# Shaping a minibinder against a cation transporter

The surface this binder covers on its target, a cation transporter, is mostly one face of a helix, where aromatic and aliphatic side chains lie among polar and charged ones, with a strand alongside. The binder is a helical miniprotein of 87 residues.

The target sequence, which may be one domain of the protein: MQNQYRLGVSKVNLVTRKLKLRLIEPPTLQQAVEEIDQLYGLNSVAFDDNKKMLRLAYDASRIGIEDVEAILTKQGMTIDQGWWNRAKEEHYRFVDQNIKDNAAKEPWSCH

The starting binder: QSLYELFFELYALLPEYFDIAIELEGRPSAEILAIFRQMREVKKEVARIRSETDDSEAALARRREALRELKEKAKELIAKLEAIAAQ

Predicted starting complex, target first:
């Protein structure tokens, strides 16, 4: 059976994320998506226009949600700042860090 | 099933909870608020278990069982919110 992940992506570290955006301009969004798509460790990125949602899959040992957010900010976009969206974003950062910590040391070695 | 895997499975449920909570924003009810309170208690207990340092076999077994129960509770609460959101 064939596993089709991009170069630099390991299935065991793969996470999926959804970020609700406040759009500025369609060309700016396209530029941001293209730049995000070039991150080493990104598996997929797509924009859901109905929900204003950026959908991501990436290897959390190589990149984190903050790397994606930095590109969005550089391109002049903002993430929805509602309380629940902020809580979700913090949760993403927490999980990303747990995966990075696990990948950086021997896994629960004997188990 | 390892403790790491149980934590990861539990943490993997929370994005769905946050997404439904976003959908329900502006529709507060006693039922919704009670579910939020119960999920807060689930998250608090998960954090407490994560901080435990007793690595005896009995303590590890107890933590695994507690995490399984918390995972099932979280799934139940999410399903209740999903049902409310569908109304």
């Amino acid at each position: 059976m064939q596993n089709q992940y991009r170069l630099g992506v390991s299935k065991v570290n793969l996470v999926t994320r959804k970020l609700k955006l406040r759009l500025i301009e369609p060309p700016t969004l396209q530029q941001a998506v293209e730049e995000i798509d070039q991150l080493y460790g990104l598996n997929s990125v797509a924009f859901d226009d109905n929900k204003k949602m950026l959908r991501l899959a990436y290897d959390a040992s190589r990149i984190g949600i903050e790397d994606v957010e930095a590109i969005l900010t550089k391109q002049g976009m903002t993430i929805d700042q509602g309380w629940w969206n902020r809580a979700k974003e913090e949760h993403y950062r927490f999980v990303d860090q747990n995966i990075k910590d696990n990948a950086a040391k021997e896994p629960w070695s004997c188990h | 099933q390892s403790l790491y895997e149980l934590f990861f499975e539990l943490y993997a449920l929370l994005p769905e909870y946050f997404d439904i909570a976003i959908e329900l924003e502006g529709r507060p009810s006693a039922e919704i608020l009670a579910i939020f309170r119960q999920m807060r208690e689930v998250k608090k207990e998960v954090a407490r278990i994560r901080s435990e340092t007793d690595d005896s076999e009995a303590a590890l077994a107890r933590r695994r069982e507690a995490l399984r129960e918390l995972k099932e509770k979280a799934k139940e609460l999410i399903a209740k919110l999903e049902a409310i959101a569908a109304q």

All structures and binding outcomes here are computed predictions, not measurements. Each step makes one or more changes to the reference, meaning the best binder so far, beginning with the starting design.

## Step 1

Q: The binder's Phe36, on its second helix, rests against the target's Trp84. Can a variant with tryptophan in place of Phe36 out-bind the reference?

A: No, it is predicted to fall short. The new ring reaches the target's Trp83 as well as Trp84. Elsewhere, binder Tyr4 gains a hydrogen bond to the backbone of target Val12, while binder Tyr11 stops packing against target His91. The bulkier ring may shift the whole binder into a poorer fit.

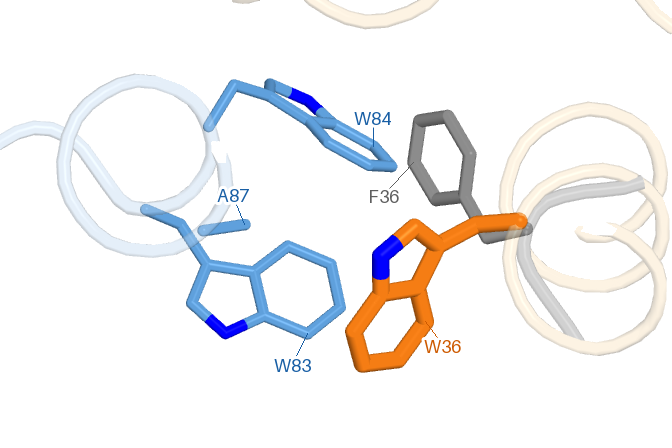
Tryptophan (orange) in place of Phe36 (gray), with target Trp83, Trp84 and Ala87 in blue and the old binder laid onto the new pose. The close-ups each come from a single predicted structure, whose polar contacts are dashed; some don't hold up in repeat predictions, and the text doesn't count them.

## Step 2

Q: On the binder's first helix, Phe8 touches the target's Ile99 and Leu14 touches its His91. What is the call on leucine in place of Phe8 with isoleucine in place of Leu14: keep, cut or indifferent?

A: Keep; predicted binding improves, and this becomes the reference. Both new side chains retain the old partners. Binder Pro15 picks up target Lys88, and binder Ile22 lets go of target Asn85. The aliphatic pair may seat the helix more snugly, though neither change can be credited alone.

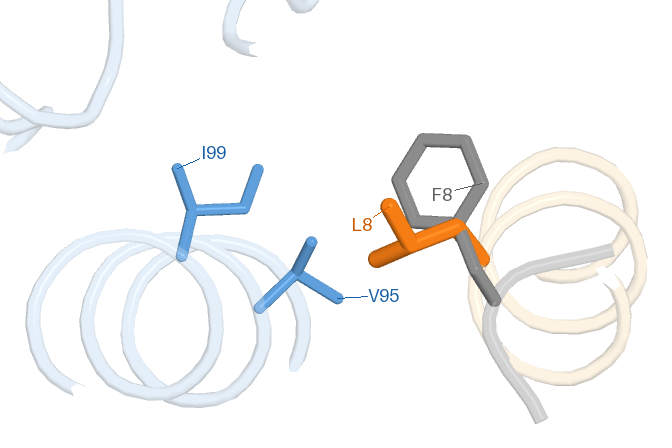
Leucine in place of Phe8, beside target Val95 and Ile99.

## Step 3

Q: Binder Ile14 meets target His91, while binder Phe18 sits among target Trp84, Ala87, Lys88 and His91. With leucine in place of each, does the variant bind more tightly than the reference?

A: No, it is modelled to bind far less tightly. Leu14 still meets target His91, but Leu18 keeps only its other partners, and binder Tyr17 comes away from target Trp84. A branched leucine may fill the ring's space poorly, although undoing the earlier change at position 14 could also contribute.

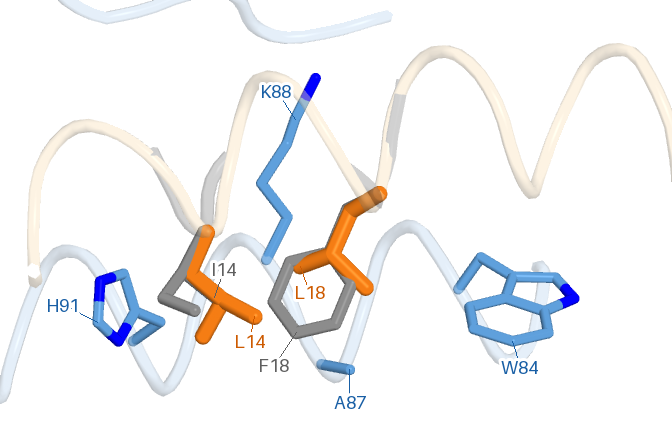
Leucine in place of both Phe18 and Ile14, with target Trp84, Ala87, Lys88 and His91.

## Step 4

Q: Tyr17, on the binder's first helix, leans on the target's Trp84. Is tryptophan in place of Tyr17 predicted to strengthen or weaken binding?

A: It is predicted to weaken it. Trp17 makes no lasting contact with the target. The larger ring probably cannot settle where tyrosine does, leaving target Trp84 less covered.

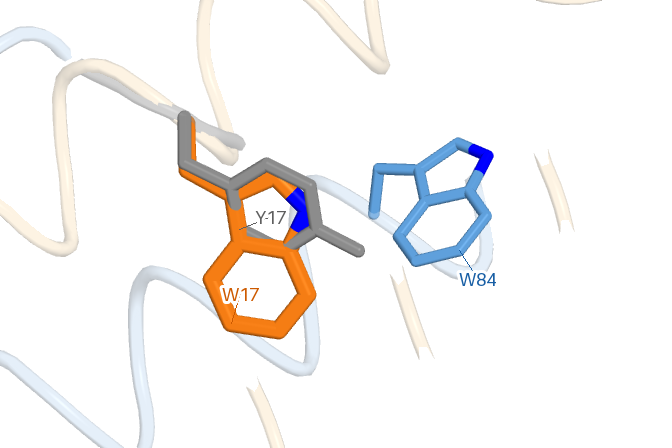
Tryptophan in place of Tyr17, shown with target Trp84.

## Step 5

Q: The binder's Ile22, late in the first helix, and Glu25, in the following loop, both lie against target Trp84. Is binding gained or reduced with glutamine in place of Ile22 and leucine in place of Glu25?

A: Predicted binding is sharply reduced. The variant cannot be placed reliably on the target, so there are no contacts to explain the loss. Putting a polar amide where isoleucine covers an aromatic ring may be costly, but the two changes cannot be separated.

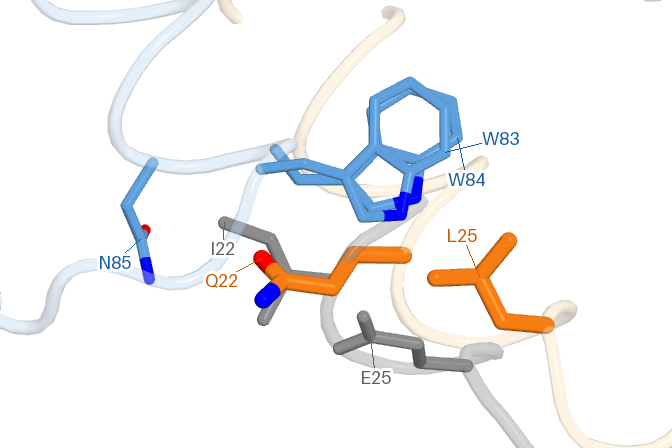
Glutamine in place of Ile22 and leucine in place of Glu25, with target Trp83, Trp84 and Asn85.

## Step 6

Q: Leu60, on the binder's third helix, has no regular partner on the target. Is isoleucine in place of Leu60 an upgrade?

A: No, the prediction is more of a sidegrade, and the reference stands. Ile60 also stays clear of the target, and such a mild swap away from the interface presumably disturbs little.

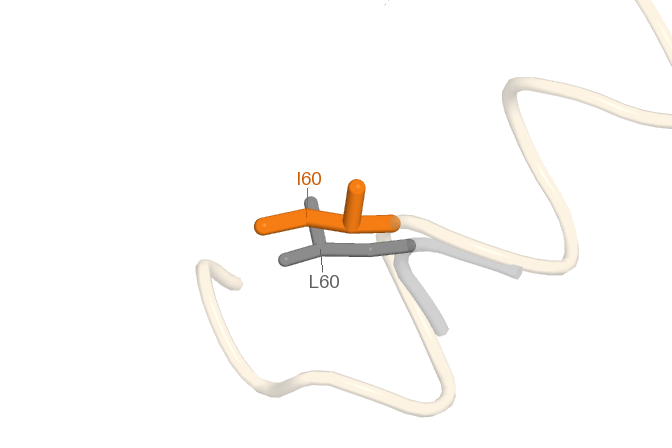
Isoleucine in place of Leu60, with no target residue near enough to draw.

## Step 7

Q: Pro15, within the binder's first helix, nestles against the target's Lys88, His91 and Tyr92. Can a variant with tryptophan in place of Pro15 out-bind the reference?

A: No, it is predicted to fall far short. No dependable bound arrangement emerges. One plausible reading is that a broad, rigid indole cannot fit where the two helices come so close.

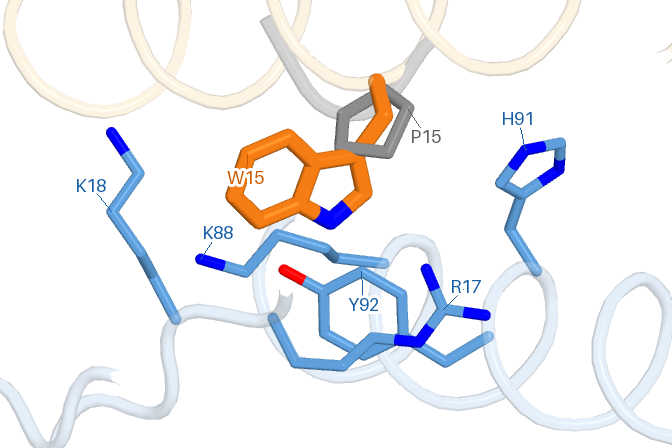
Tryptophan in place of Pro15, laid onto the earlier design's pose, with target Arg17, Lys18, Lys88, His91 and Tyr92.

## Step 8

Q: The binder's Ala21 sets its methyl group against target Trp84. What is the call on methionine in place of Ala21: keep, cut or indifferent?

A: Indifferent; computed binding is flat, so alanine stays. Met21 still touches target Trp84, and binder Ile22 regains target Asn85. There seems to be room for a flexible side chain here, but little reward for it.

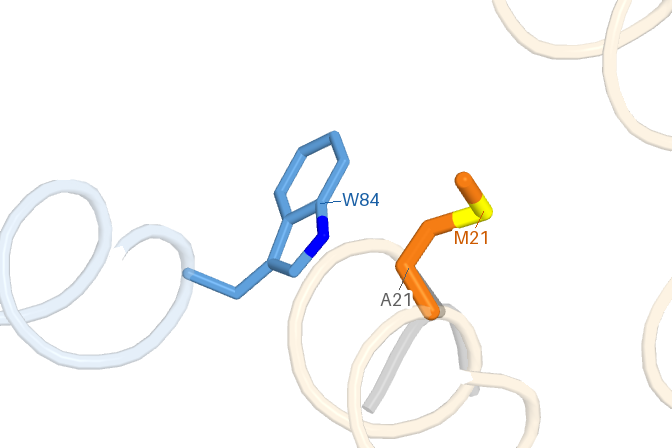
Methionine in place of Ala21, next to target Trp84.

## Step 9

Q: Binder Phe18 contacts target Trp84, Ala87, Lys88 and His91, and binder Glu25 flanks the same tryptophan. With threonine in place of Phe18 and arginine in place of Glu25, does the variant bind more tightly than the reference?

A: No, it is expected to bind far less tightly. Its position on the target is too uncertain to read contacts from. Small, polar threonine probably leaves a gap at the heart of the interface, though the charge reversal in the loop may share the blame.

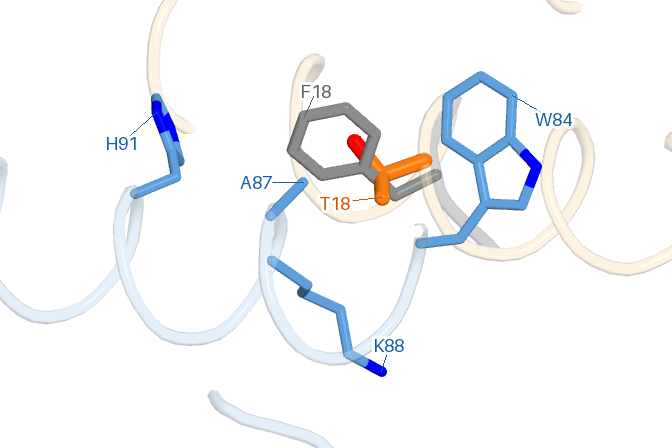
Threonine in place of Phe18, laid onto the earlier design's pose, with target Trp84, Ala87, Lys88 and His91.

## Step 10

Q: Binder Tyr11 lies across target His91, Phe94 and Val95, with a backbone hydrogen bond to that histidine, while binder Glu25 borders target Trp84. Is leucine in place of Tyr11, together with arginine in place of Glu25, predicted to strengthen or weaken binding?

A: It is predicted to weaken it greatly. Both new residues keep the old contacts. Binder Phe7 now reaches target Phe94 and Asn98, while binder Pro15 loses target Lys88. These shifts do not account for so large a drop. Leucine may cover less surface than tyrosine, or arginine may be unwelcome near a lysine-bearing patch of the target.

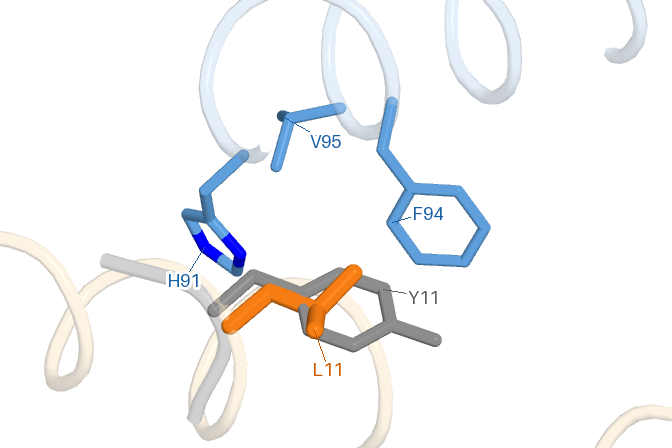
Leucine in place of Tyr11, with target His91, Phe94 and Val95.

## Step 11

Q: The ring of binder Phe18 occupies the space between target Trp84, Ala87, Lys88 and His91. Is binding gained or reduced with methionine in place of Phe18?

A: Neither; predicted binding is about unchanged, and phenylalanine remains. Met18 gives up target His91 and holds the rest. Leucine loses the same contact in step 3, so that loss alone is unlikely to explain the drop there. Methionine's long, unbranched chain may adapt well enough to stand in for the ring.

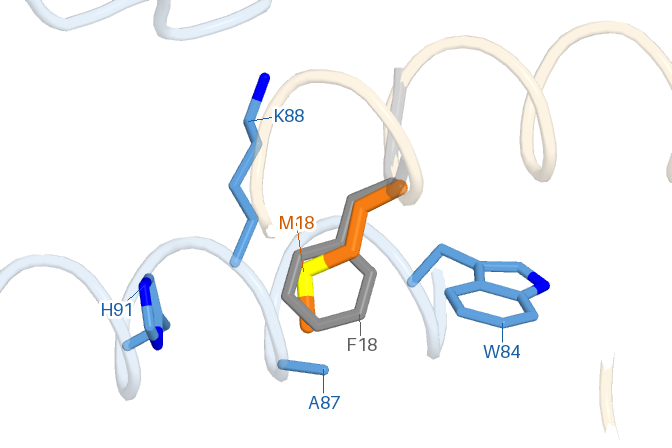
Methionine in place of Phe18, among target Trp84, Ala87, Lys88 and His91.

## Step 12

Q: Toward opposite ends of the binder's first helix, Tyr4 touches target Asn102 and Ala21 touches target Trp84. Is arginine in place of Tyr4 with valine in place of Ala21 an upgrade?

A: No, it is a steep predicted downgrade. The modelled complex is too doubtful to show why. Since methionine is tolerated at position 21, size alone is an unlikely cause. Valine's branching close to the helix backbone, the exchange of a ring for a charge at position 4, or both could be responsible.

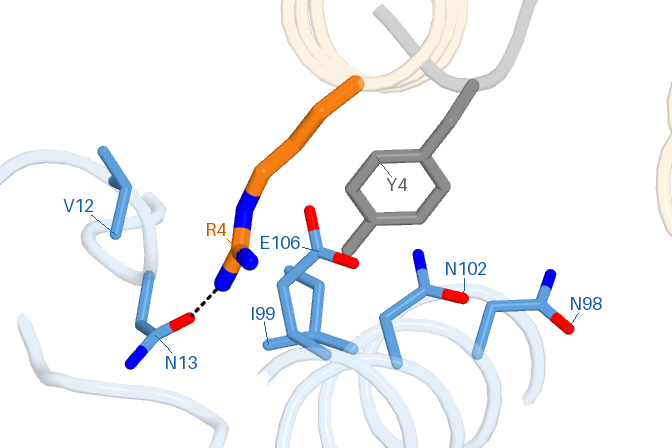
Arginine in place of Tyr4, with target residues including Val12, Asn98, Ile99 and Asn102.

## Step 13

Q: Binder Ile22 helps cover the target's Trp84. Can a variant with valine in place of Ile22 out-bind the reference?

A: No, the prediction is a tie, and isoleucine is retained. Val22 still meets target Trp84, although binder Phe18 slips off target His91. A slightly shorter hydrophobic side chain appears to do the same job.

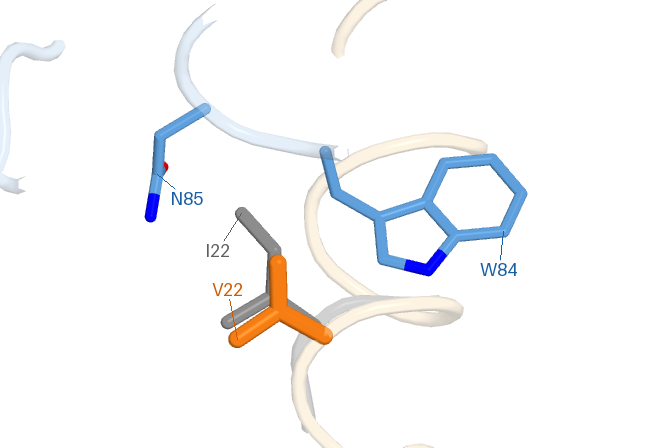
Valine in place of Ile22, beside target Trp84 and Asn85.

## Step 14

Q: The binder's Tyr17 and Ile22 both press on target Trp84. What is the call on histidine in place of Tyr17 with valine in place of Ile22: keep, cut or indifferent?

A: Cut; predicted binding worsens. Val22 holds its contact, but His17 only grazes the target's tryptophan. Because valine alone is neutral in step 13, histidine is the likelier cause, perhaps because its smaller, more polar ring covers the indole poorly.

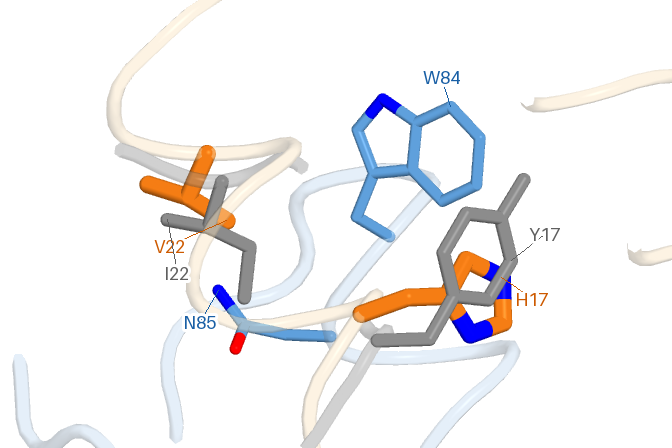
Histidine in place of Tyr17 and valine in place of Ile22, with target Trp84 and Asn85.

## Step 15

Q: Binder Pro15 is tucked against target Lys88, His91 and Tyr92. With glutamate in place of Pro15, does the variant bind more tightly than the reference?

A: Yes, it is predicted to bind more tightly, and it becomes the reference. Glu15 leaves target Lys88, stays against His91 and Tyr92, and forms a salt bridge with Arg17 on the target's strand. Binder Tyr11 adds packing and a hydrogen bond with target Asn98, and binder Ile22 recovers target Asn85. Unlike tryptophan, slender glutamate can probably thread out to the positive charge. Replacing proline may also relax the helix, provided the new side chain fits.

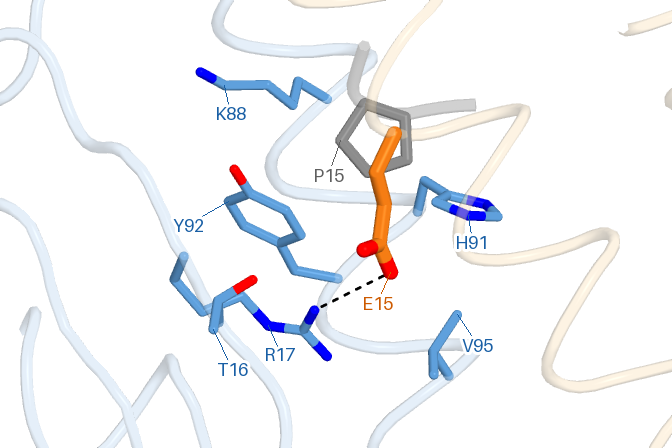
Glutamate in place of Pro15, with target residues including Arg17, Lys88, His91 and Tyr92.

## Step 16

Q: Ala47, on the binder's second helix, makes no consistent contact with the target. Is lysine in place of Ala47 predicted to strengthen or weaken binding?

A: Neither; predicted binding stays about the same, and the change is not carried forward. Lys47 reaches the target's Phe94, but a flexible side chain at the rim probably adds little.

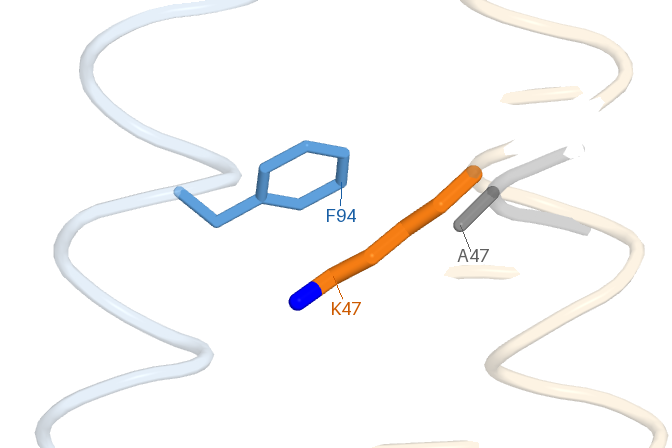
Lysine in place of Ala47, near target Phe94.

## The final design

The best design overall comes from step 15. It carries leucine in place of Phe8, isoleucine in place of Leu14 and glutamate in place of Pro15. It is predicted to bind far better than the starting binder, and its interface is modelled with confidence.

Its sequence: QSLYELFLELYALIEEYFDIAIELEGRPSAEILAIFRQMREVKKEVARIRSETDDSEAALARRREALRELKEKAKELIAKLEAIAAQ

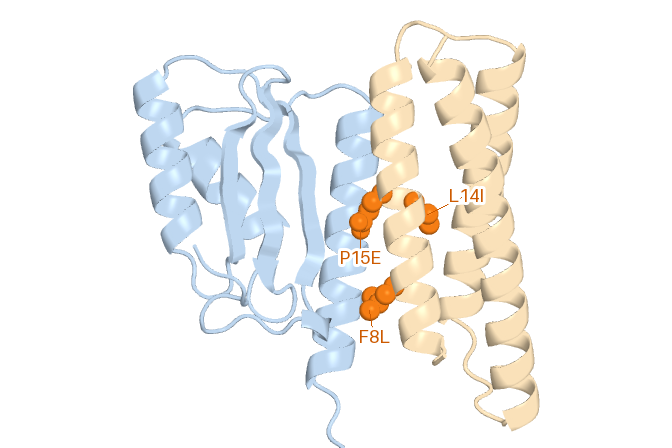
The whole final complex, with the target in pale blue, the binder in pale orange and the side chains that differ from the start as orange spheres.

## What this target wants

The predictions favor a binder helix laid along the target's helix, with a close-fitting cluster around target Trp84. The binder's Tyr17, Phe18, Ala21, Ile22, Glu25 and Phe36 form that cluster. Tyrosine does best of the residues tried at position 17, and position 18 suits phenylalanine or methionine. Position 21 accepts alanine or methionine, and position 22 isoleucine or valine.

Farther along, the favored binder sets Tyr11 across target His91, Phe94, Val95 and Asn98, with the aliphatic pair Leu8 and Ile14 on either side. Complementary charges line the edges: binder Glu15 pairs with target Arg17, binder Asp19 with target Lys18 and Lys88, and binder Arg50 with target Asp101. Of these, only Glu15 is tested by a change.

The predictions disfavor tryptophan at binder positions 15, 17 and 36. They also go strongly against variants with leucine or threonine at 18, leucine at 11, glutamine at 22, valine at 21, arginine at 4, or leucine or arginine at 25, though each of these appears only alongside another change. Extra contacts alone do not ensure better predicted binding; the one single change that improves it preserves most of the packing and brings an acidic side chain to a basic one on the target.